A tyrosine on a helix, with acidic residues on either side and a phenylalanine nearby, marks this site on a bacterial 7,8-dihydroneopterin aldolase. The binder is a nanobody, numbered sequentially along its chain. All structures and binding effects here are computed, and none is measured.

Target: MNTLRLKNMKIFAYHGVNNYEKKFGAEFQIDLEITYDNNKSFISDKLKDVINYEEVYVDVEYCVKENKYNLIEALAEEILNFIMLKYTVVETSVVRVRKPFAPIKGIFDNIEFEIAKKRSDYE

Starting nanobody: QVQLVETGGGLVQTGGSLRLSCKASGRVDSIYDMGWFRQAPGKERDFVAKIRWFGDKTTYADSVKGRFTISRDNASNMVYLLMNNLKPEDTAVYYCAAKISSSSGDDDSGAYDYWGQGTQVTVSS

Every mutation is in the nanobody, and each mutant is built on and compared with the running best.

## Mutant 1

What happens with Y32D, R52L, F54V and S101G? Tyr32 hydrogen-bonds to target Asp59, Arg52 pairs with target Glu78, and both lie against target Tyr62 and Phe82. Phe54 rests on target Phe82, Leu85 and Lys86, while Ser101 grazes Tyr62.

Result: The mutant badly underperforms in silico and has no reliable pose. Shrinking three large side chains probably strips away too much packing.

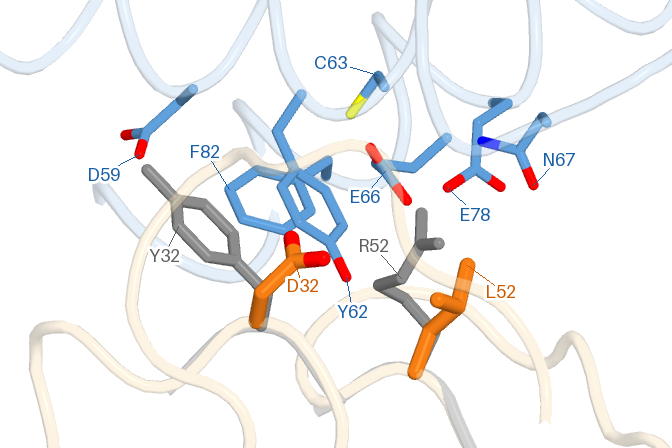
Y32D and R52L overlaid on the earlier pose near target Asp59, Tyr62, Glu78 and Phe82, with old side chains gray, new ones orange and target residues blue. In every panel, a dashed line is a polar contact in that particular model; the text goes by what most predictions agree on, which may be fewer bonds.

## Mutant 2

Lys57 in CDR2 brushes target Asn67, Tyr69 and Glu78. What does K57A do?

Result: Predicted affinity is higher, making this the running best. Ala57 still skims Asn67 and Tyr69, and no new contact explains the gain.

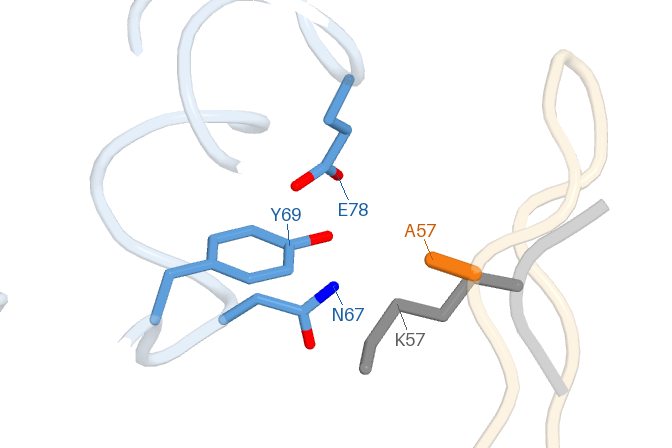
K57A beside target Asn67, Tyr69 and Glu78.

## Mutant 3

How about D29N, F54K, A57L and S102G? Asp29 grazes target Lys86, Phe54 covers the Phe82 patch, Ala57 skims target Asn67, and Ser102 meets target Tyr62 and Glu66.

Result: The modelled interface deteriorates sharply, leaving no trustworthy pose. Lysine at 54 may suit a greasy patch beside another lysine poorly.

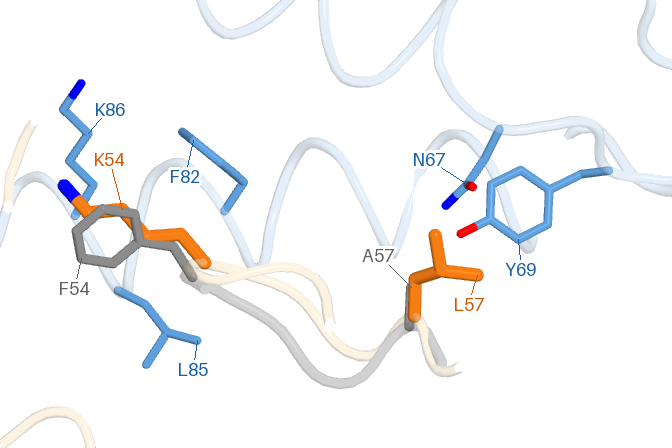
F54K and A57L on the earlier pose, near target Asn67, Tyr69, Phe82, Leu85 and Lys86.

## Mutant 4

Arg52 and Phe54 share target Phe82, Gly55 brushes target Leu85, and Ser102 lies against target Tyr62. What follows from R52Y, F54M, G55Y and S102Y?

Result: The set is predicted to weaken binding greatly, and the pose is uncertain. Arg52's charge is gone, and the added rings may crowd the interface.

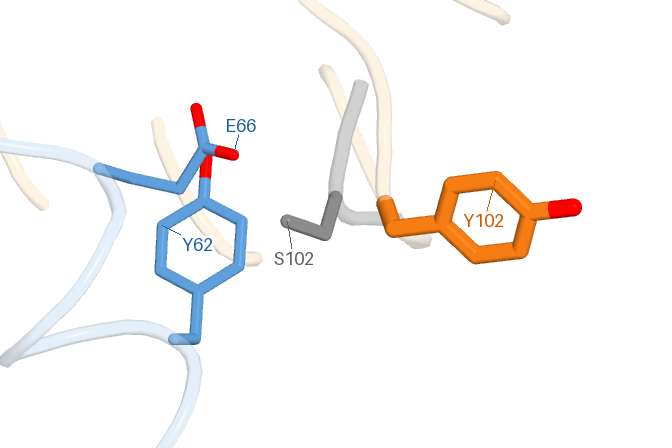
S102Y on the earlier pose, near target Tyr62 and Glu66.

## Mutant 5

Binder Asp106 sits near the like charge of target Glu66, while Arg52, Phe54 and Gly55 face the helix bearing Glu78 and Leu85. How do R52Q, F54A, G55T and D106T fare?

Result: Predicted affinity is far lower, with no dependable pose. Losing the arginine and the ring probably outweighs any relief of repulsion.

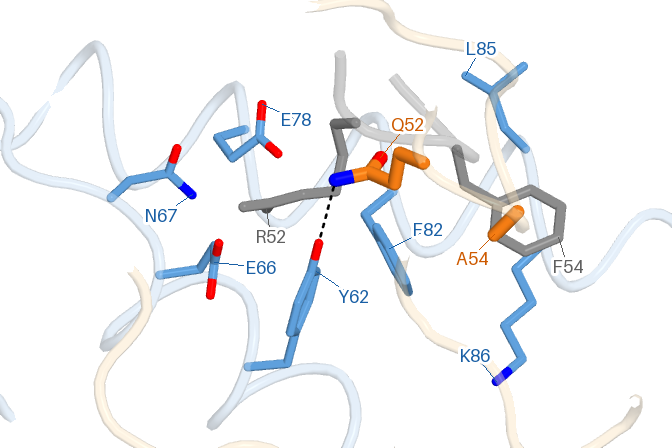
R52Q and F54A near target Tyr62, Glu78, Phe82 and Leu85.

## Mutant 6

What of M34I, S102G, G105Y and D106G? Met34 and Gly105 have no steady partner, Ser102 lies against target Tyr62 and Glu66, and Asp106 is close to that glutamate.

Result: The modelled interface improves, and all four mutations carry forward. Tyr105 settles against target Tyr62, Lys65 and Glu66. The Gly106 backbone hydrogen-bonds to Glu66, which also gains a salt bridge from binder Lys50. These contacts plausibly outweigh Arg52 leaving Tyr62 and binder Asp33 and Asp107 nearing Glu66, though no mutation can be credited alone.

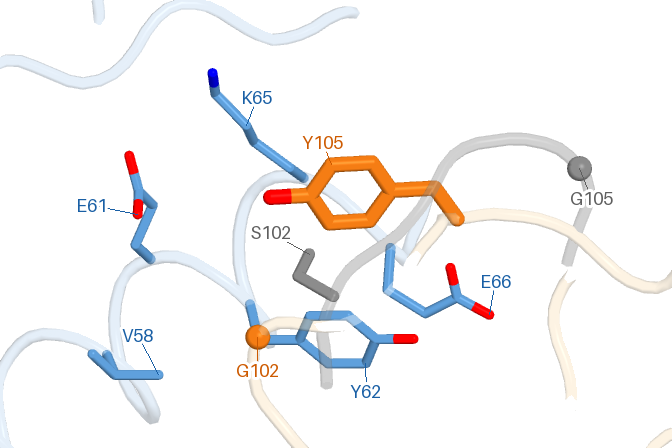
G105Y and S102G near target Tyr62, Lys65 and Glu66, with the old binder laid onto the new pose.

## Mutant 7

Phe54 lies across target Phe82, Leu85 and Lys86. What does F54E do by itself?

Result: It is predicted to destabilize the complex severely, and no convincing pose emerges. A carboxylate might have paired with Lys86, but this patch seems to need a nonpolar partner.

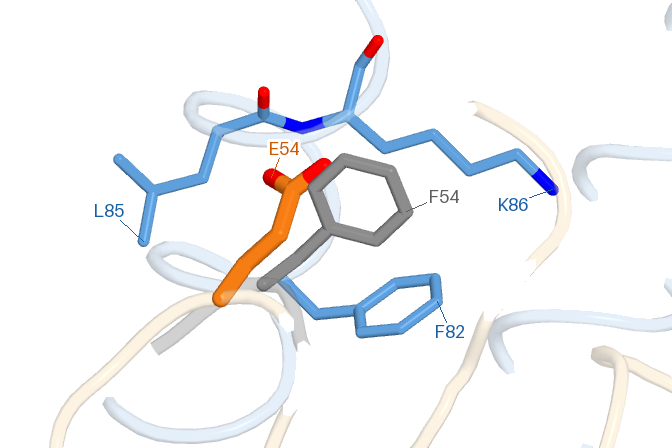
F54E by target Phe82, Leu85 and Lys86.

## Mutant 8

Binder Arg27 grazes target Glu55, Arg52 pairs with target Glu78, Lys99 pairs with target Glu66, and Ser101 hydrogen-bonds to target Asp59. Where do R27K, R52K, K99G and S101E lead?

Result: This mutant underperforms in silico by a wide margin. Lys52 keeps the salt bridge but leaves Phe82, Gly99 has no steady contact, and Glu101 approaches Glu55 and Asp59. Removing a positive charge and adding a negative one likely clashes with this acidic surface.

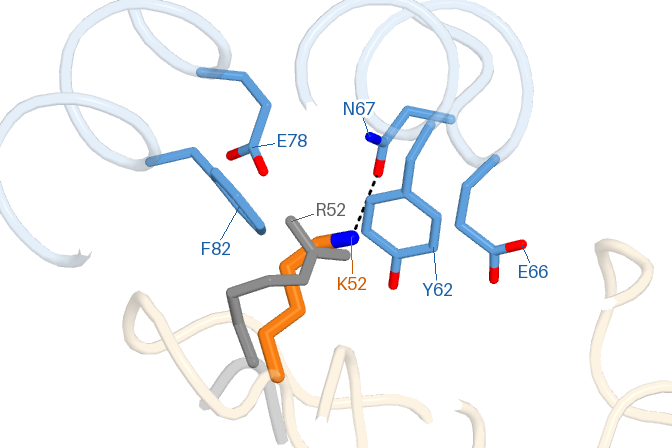
R52K near target Asn67, Glu78 and Phe82.

## Mutant 9

What comes of F54D, S101W, S103H and Y105A? Phe54 covers target Phe82, Ser101 bonds to target Asp59, Ser103 brushes target Tyr62, and Tyr105 packs against it.

Result: Predicted affinity drops steeply, and the model cannot place the binder reliably. The acid at 54 could be enough, judging by F54E.

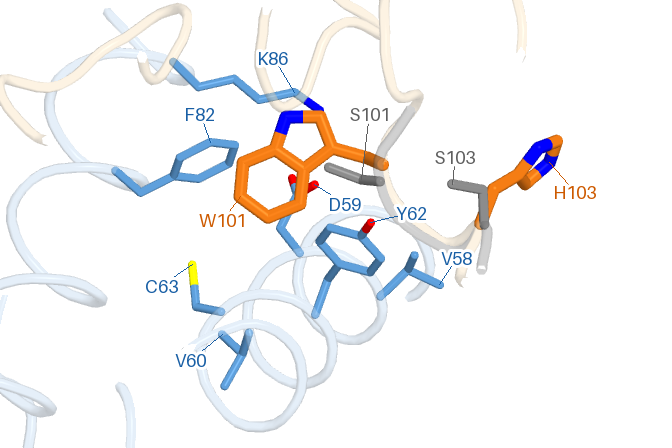
S101W and S103H on the earlier pose, near target Asp59, Tyr62 and Phe82.

## Mutant 10

Asp29's backbone bonds to target Lys86, Ser101 bonds to target Asp59, and Ser103 and Tyr105 adjoin target Tyr62. What is the effect of D29A, S101L, S103L and Y105W?

Result: The modelled interface deteriorates greatly. Leu101 reaches Tyr62 and Phe82, but Trp105 holds only target Lys65, and binder Lys50 loses its salt bridge. The extra bulk may shift CDR3 away from Glu66.

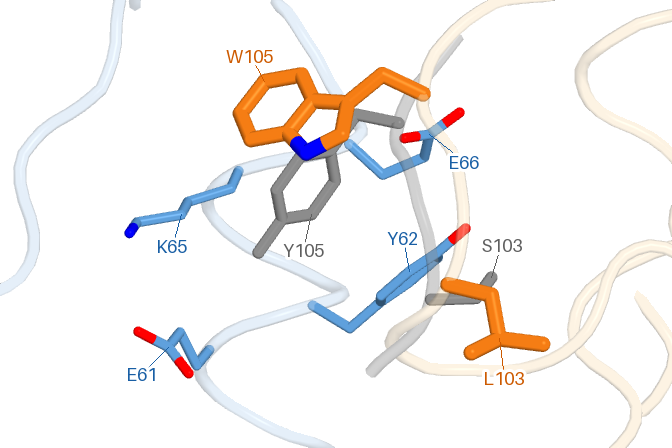
Y105W and S103L near target Tyr62, Lys65 and Glu66.

## Mutant 11

And Y32W, R52S, Y105D and G106S? Tyr32 now touches target Tyr62, Cys63, Glu66, Asn67 and Phe82. Arg52 pairs with target Glu78, while Tyr105 and Gly106 engage Glu66.

Result: Together they are predicted to weaken binding heavily. Trp32 still packs, and Ser52 and its CDR2 neighbors hydrogen-bond to Glu78, but positions 105 and 106 disengage. The new bonds apparently cannot replace a salt bridge and the CDR3 contacts.

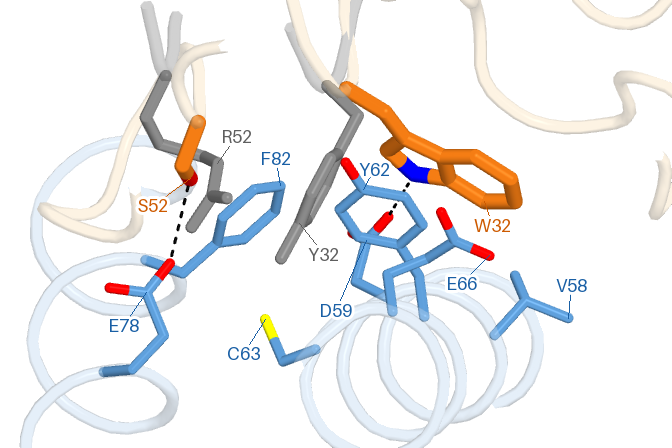
Y32W and R52S near target Asp59, Tyr62, Glu78 and Phe82.

## Mutant 12

Gly55 skims target Leu85, Ile100 and Gly102 skim target Tyr62, and Tyr105 rests on it. How does the complex respond to G55N, I100L, G102P and Y105L?

Result: Predicted affinity is much lower, with no settled pose. Replacing glycines may strain the loops, but there are no reliable contacts to judge by.

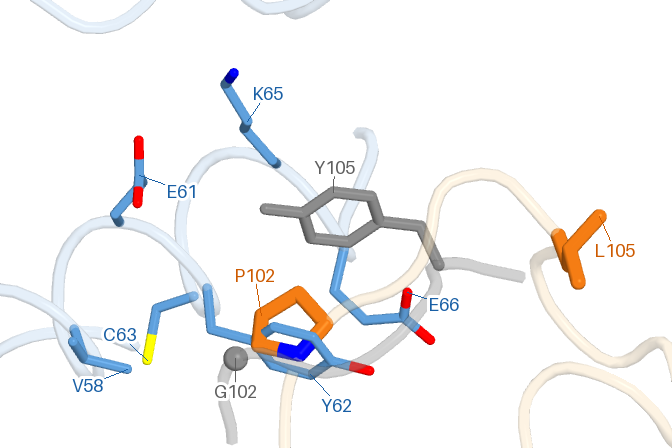
G102P and Y105L on the earlier pose, near target Val58, Tyr62 and Lys65.

## Mutant 13

What about V28T, D29S, S101N and S109P? Val28 and Ser109 have no steady contacts. Asp29 bonds through its backbone to target Lys86 and lies near target Glu55, while Ser101 bonds to target Asp59.

Result: The mutant outperforms the running best in silico and replaces it. Both hydrogen bonds go, but so does the like-charge pairing with Glu55, and Arg52 returns to target Tyr62. Reduced repulsion or a stiffer CDR3 may contribute, though the contacts leave the cause open.

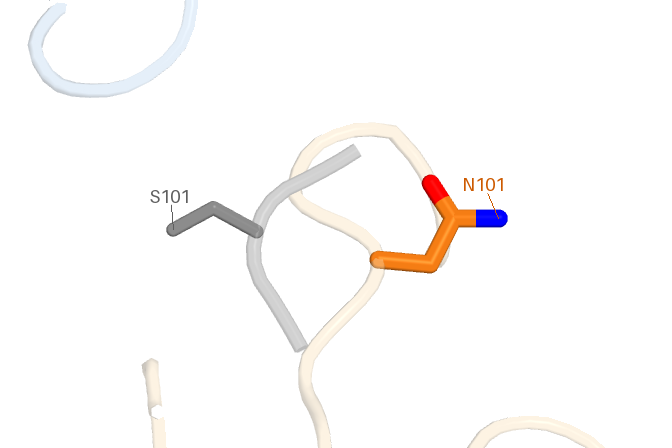
S101N with the old binder laid onto the new pose, and no target residue close enough to draw.

## Mutant 14

Arg52 pairs with target Glu78, Gly102 grazes target Val58, Tyr105 leans on target Tyr62 and Lys65, and Asp107 sits near target Glu66. What do R52S, G102S, Y105R and D107R bring?

Result: They are predicted to destabilize the complex substantially. Arg105 pairs with target Glu61, Arg107 finds no partner, and Ser52 hydrogen-bonds to Glu78. Lost packing around Tyr62 probably costs more than the new salt bridge supplies.

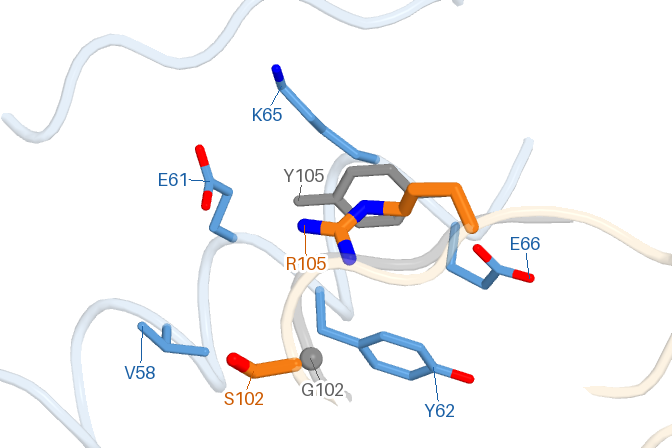
Y105R and G102S near target Val58, Glu61, Tyr62 and Lys65.

## Mutant 15

How do F54R, G102S, Y105L and G106N compare? Phe54 covers target Phe82, Gly102 and Tyr105 border target Tyr62, and Gly106 bonds to target Glu66.

Result: The mutant falls far short in silico and lacks a credible pose. Charge on the nonpolar Phe82 patch is again a suspect.

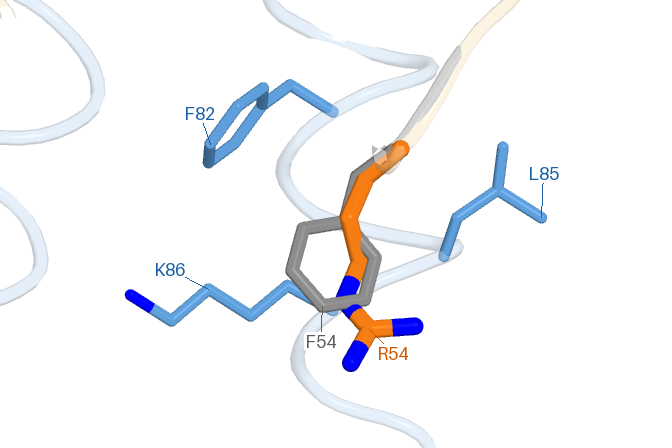
F54R on the earlier pose, by target Phe82, Leu85 and Lys86.

## Mutant 16

Gly106 offers its backbone to target Glu66. What does G106L change?

Result: This lone mutation is predicted to weaken binding sharply. Leu106 only brushes Glu66, and the hydrogen bond disappears. Glycine probably allows a close approach or backbone turn that leucine cannot.

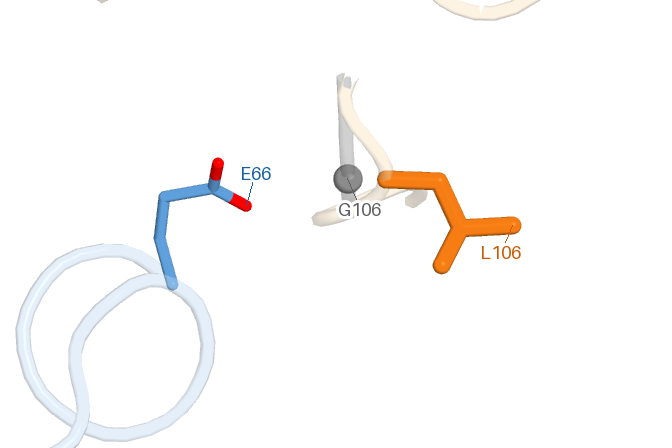
G106L beside target Glu66.

## Mutant 17

Ser29 grazes target Lys86 and Ala57 grazes target Asn67, while Arg52 and Lys99 pair with target Glu78 and Glu66. What happens with S29F, R52W, A57G and K99R?

Result: The modelled interface deteriorates markedly. Trp52 packs broadly but cannot form a salt bridge. Arg99 keeps its own but drops the hydrogen bond to target Tyr62, and binder Asp33 and Tyr105 stop packing on that ring. Broader contact seems a poor substitute for these pairings.

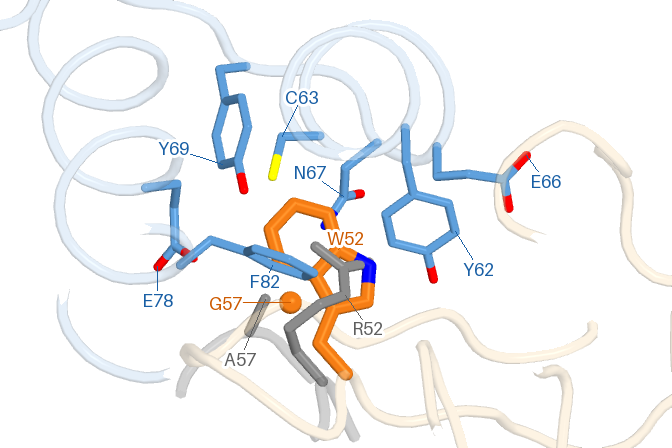
R52W and A57G near target Tyr62, Asn67, Glu78 and Phe82.

## Mutant 18

Tyr32 bonds to target Asp59, Arg52 pairs with target Glu78, Ala57 skims target Tyr69, and Gly106 bonds to target Glu66. How do Y32I, R52K, A57K and G106S perform?

Result: Predicted affinity is far lower, and the pose is unresolved. The set undoes K57A and alters three contact residues, so the cost may be shared.

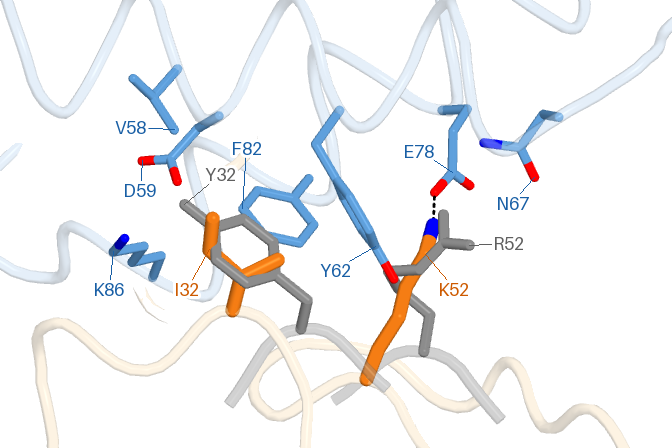
Y32I and R52K on the earlier pose, near target Asp59, Tyr62, Glu78 and Phe82.

## What the target wants

Mutant 13 is the overall best, far outperforming the start in silico with a confidently modelled interface. It carries V28T, D29S, M34I, K57A, S101N, S102G, G105Y, D106G and S109P.

Final nanobody: QVQLVETGGGLVQTGGSLRLSCKASGRTSSIYDIGWFRQAPGKERDFVAKIRWFGDATTYADSVKGRFTISRDNASNMVYLLMNNLKPEDTAVYYCAAKINGSSYGDDPGAYDYWGQGTQVTVSS

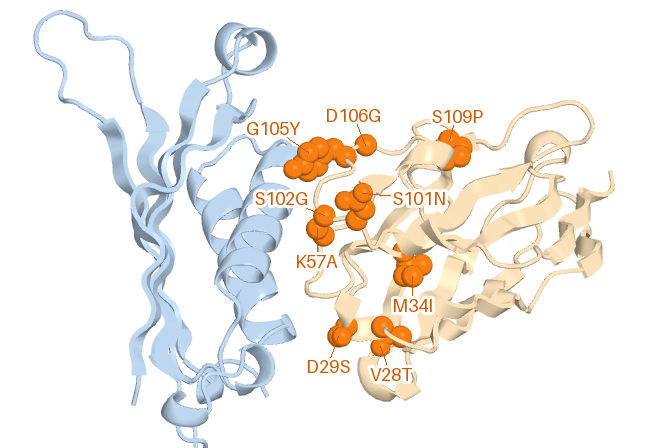
The final complex, target pale blue and binder pale orange, with side chains that differ from the start as orange spheres.

The predictions favor surrounding target Tyr62 with the binder's Tyr32 and Tyr105 rings, the long side chains of Arg52 and Lys99, and a hydrogen bond from Asp33. They favor positive partners for the target's acids: Arg52 for Glu78, and Lys50 and Lys99 for Glu66. Binder position 54 suits phenylalanine against target Phe82, Leu85 and Lys86, position 106 suits glycine with its backbone bond to Glu66, and position 57 does better with alanine than lysine.

The clearest things to avoid, each tested alone, are an acid at 54 and a bulky side chain at 106. Combined mutations also argue, less directly, against replacing Tyr32, Arg52, Lys99 or Tyr105, or adding negative charge near target Glu55 and Asp59.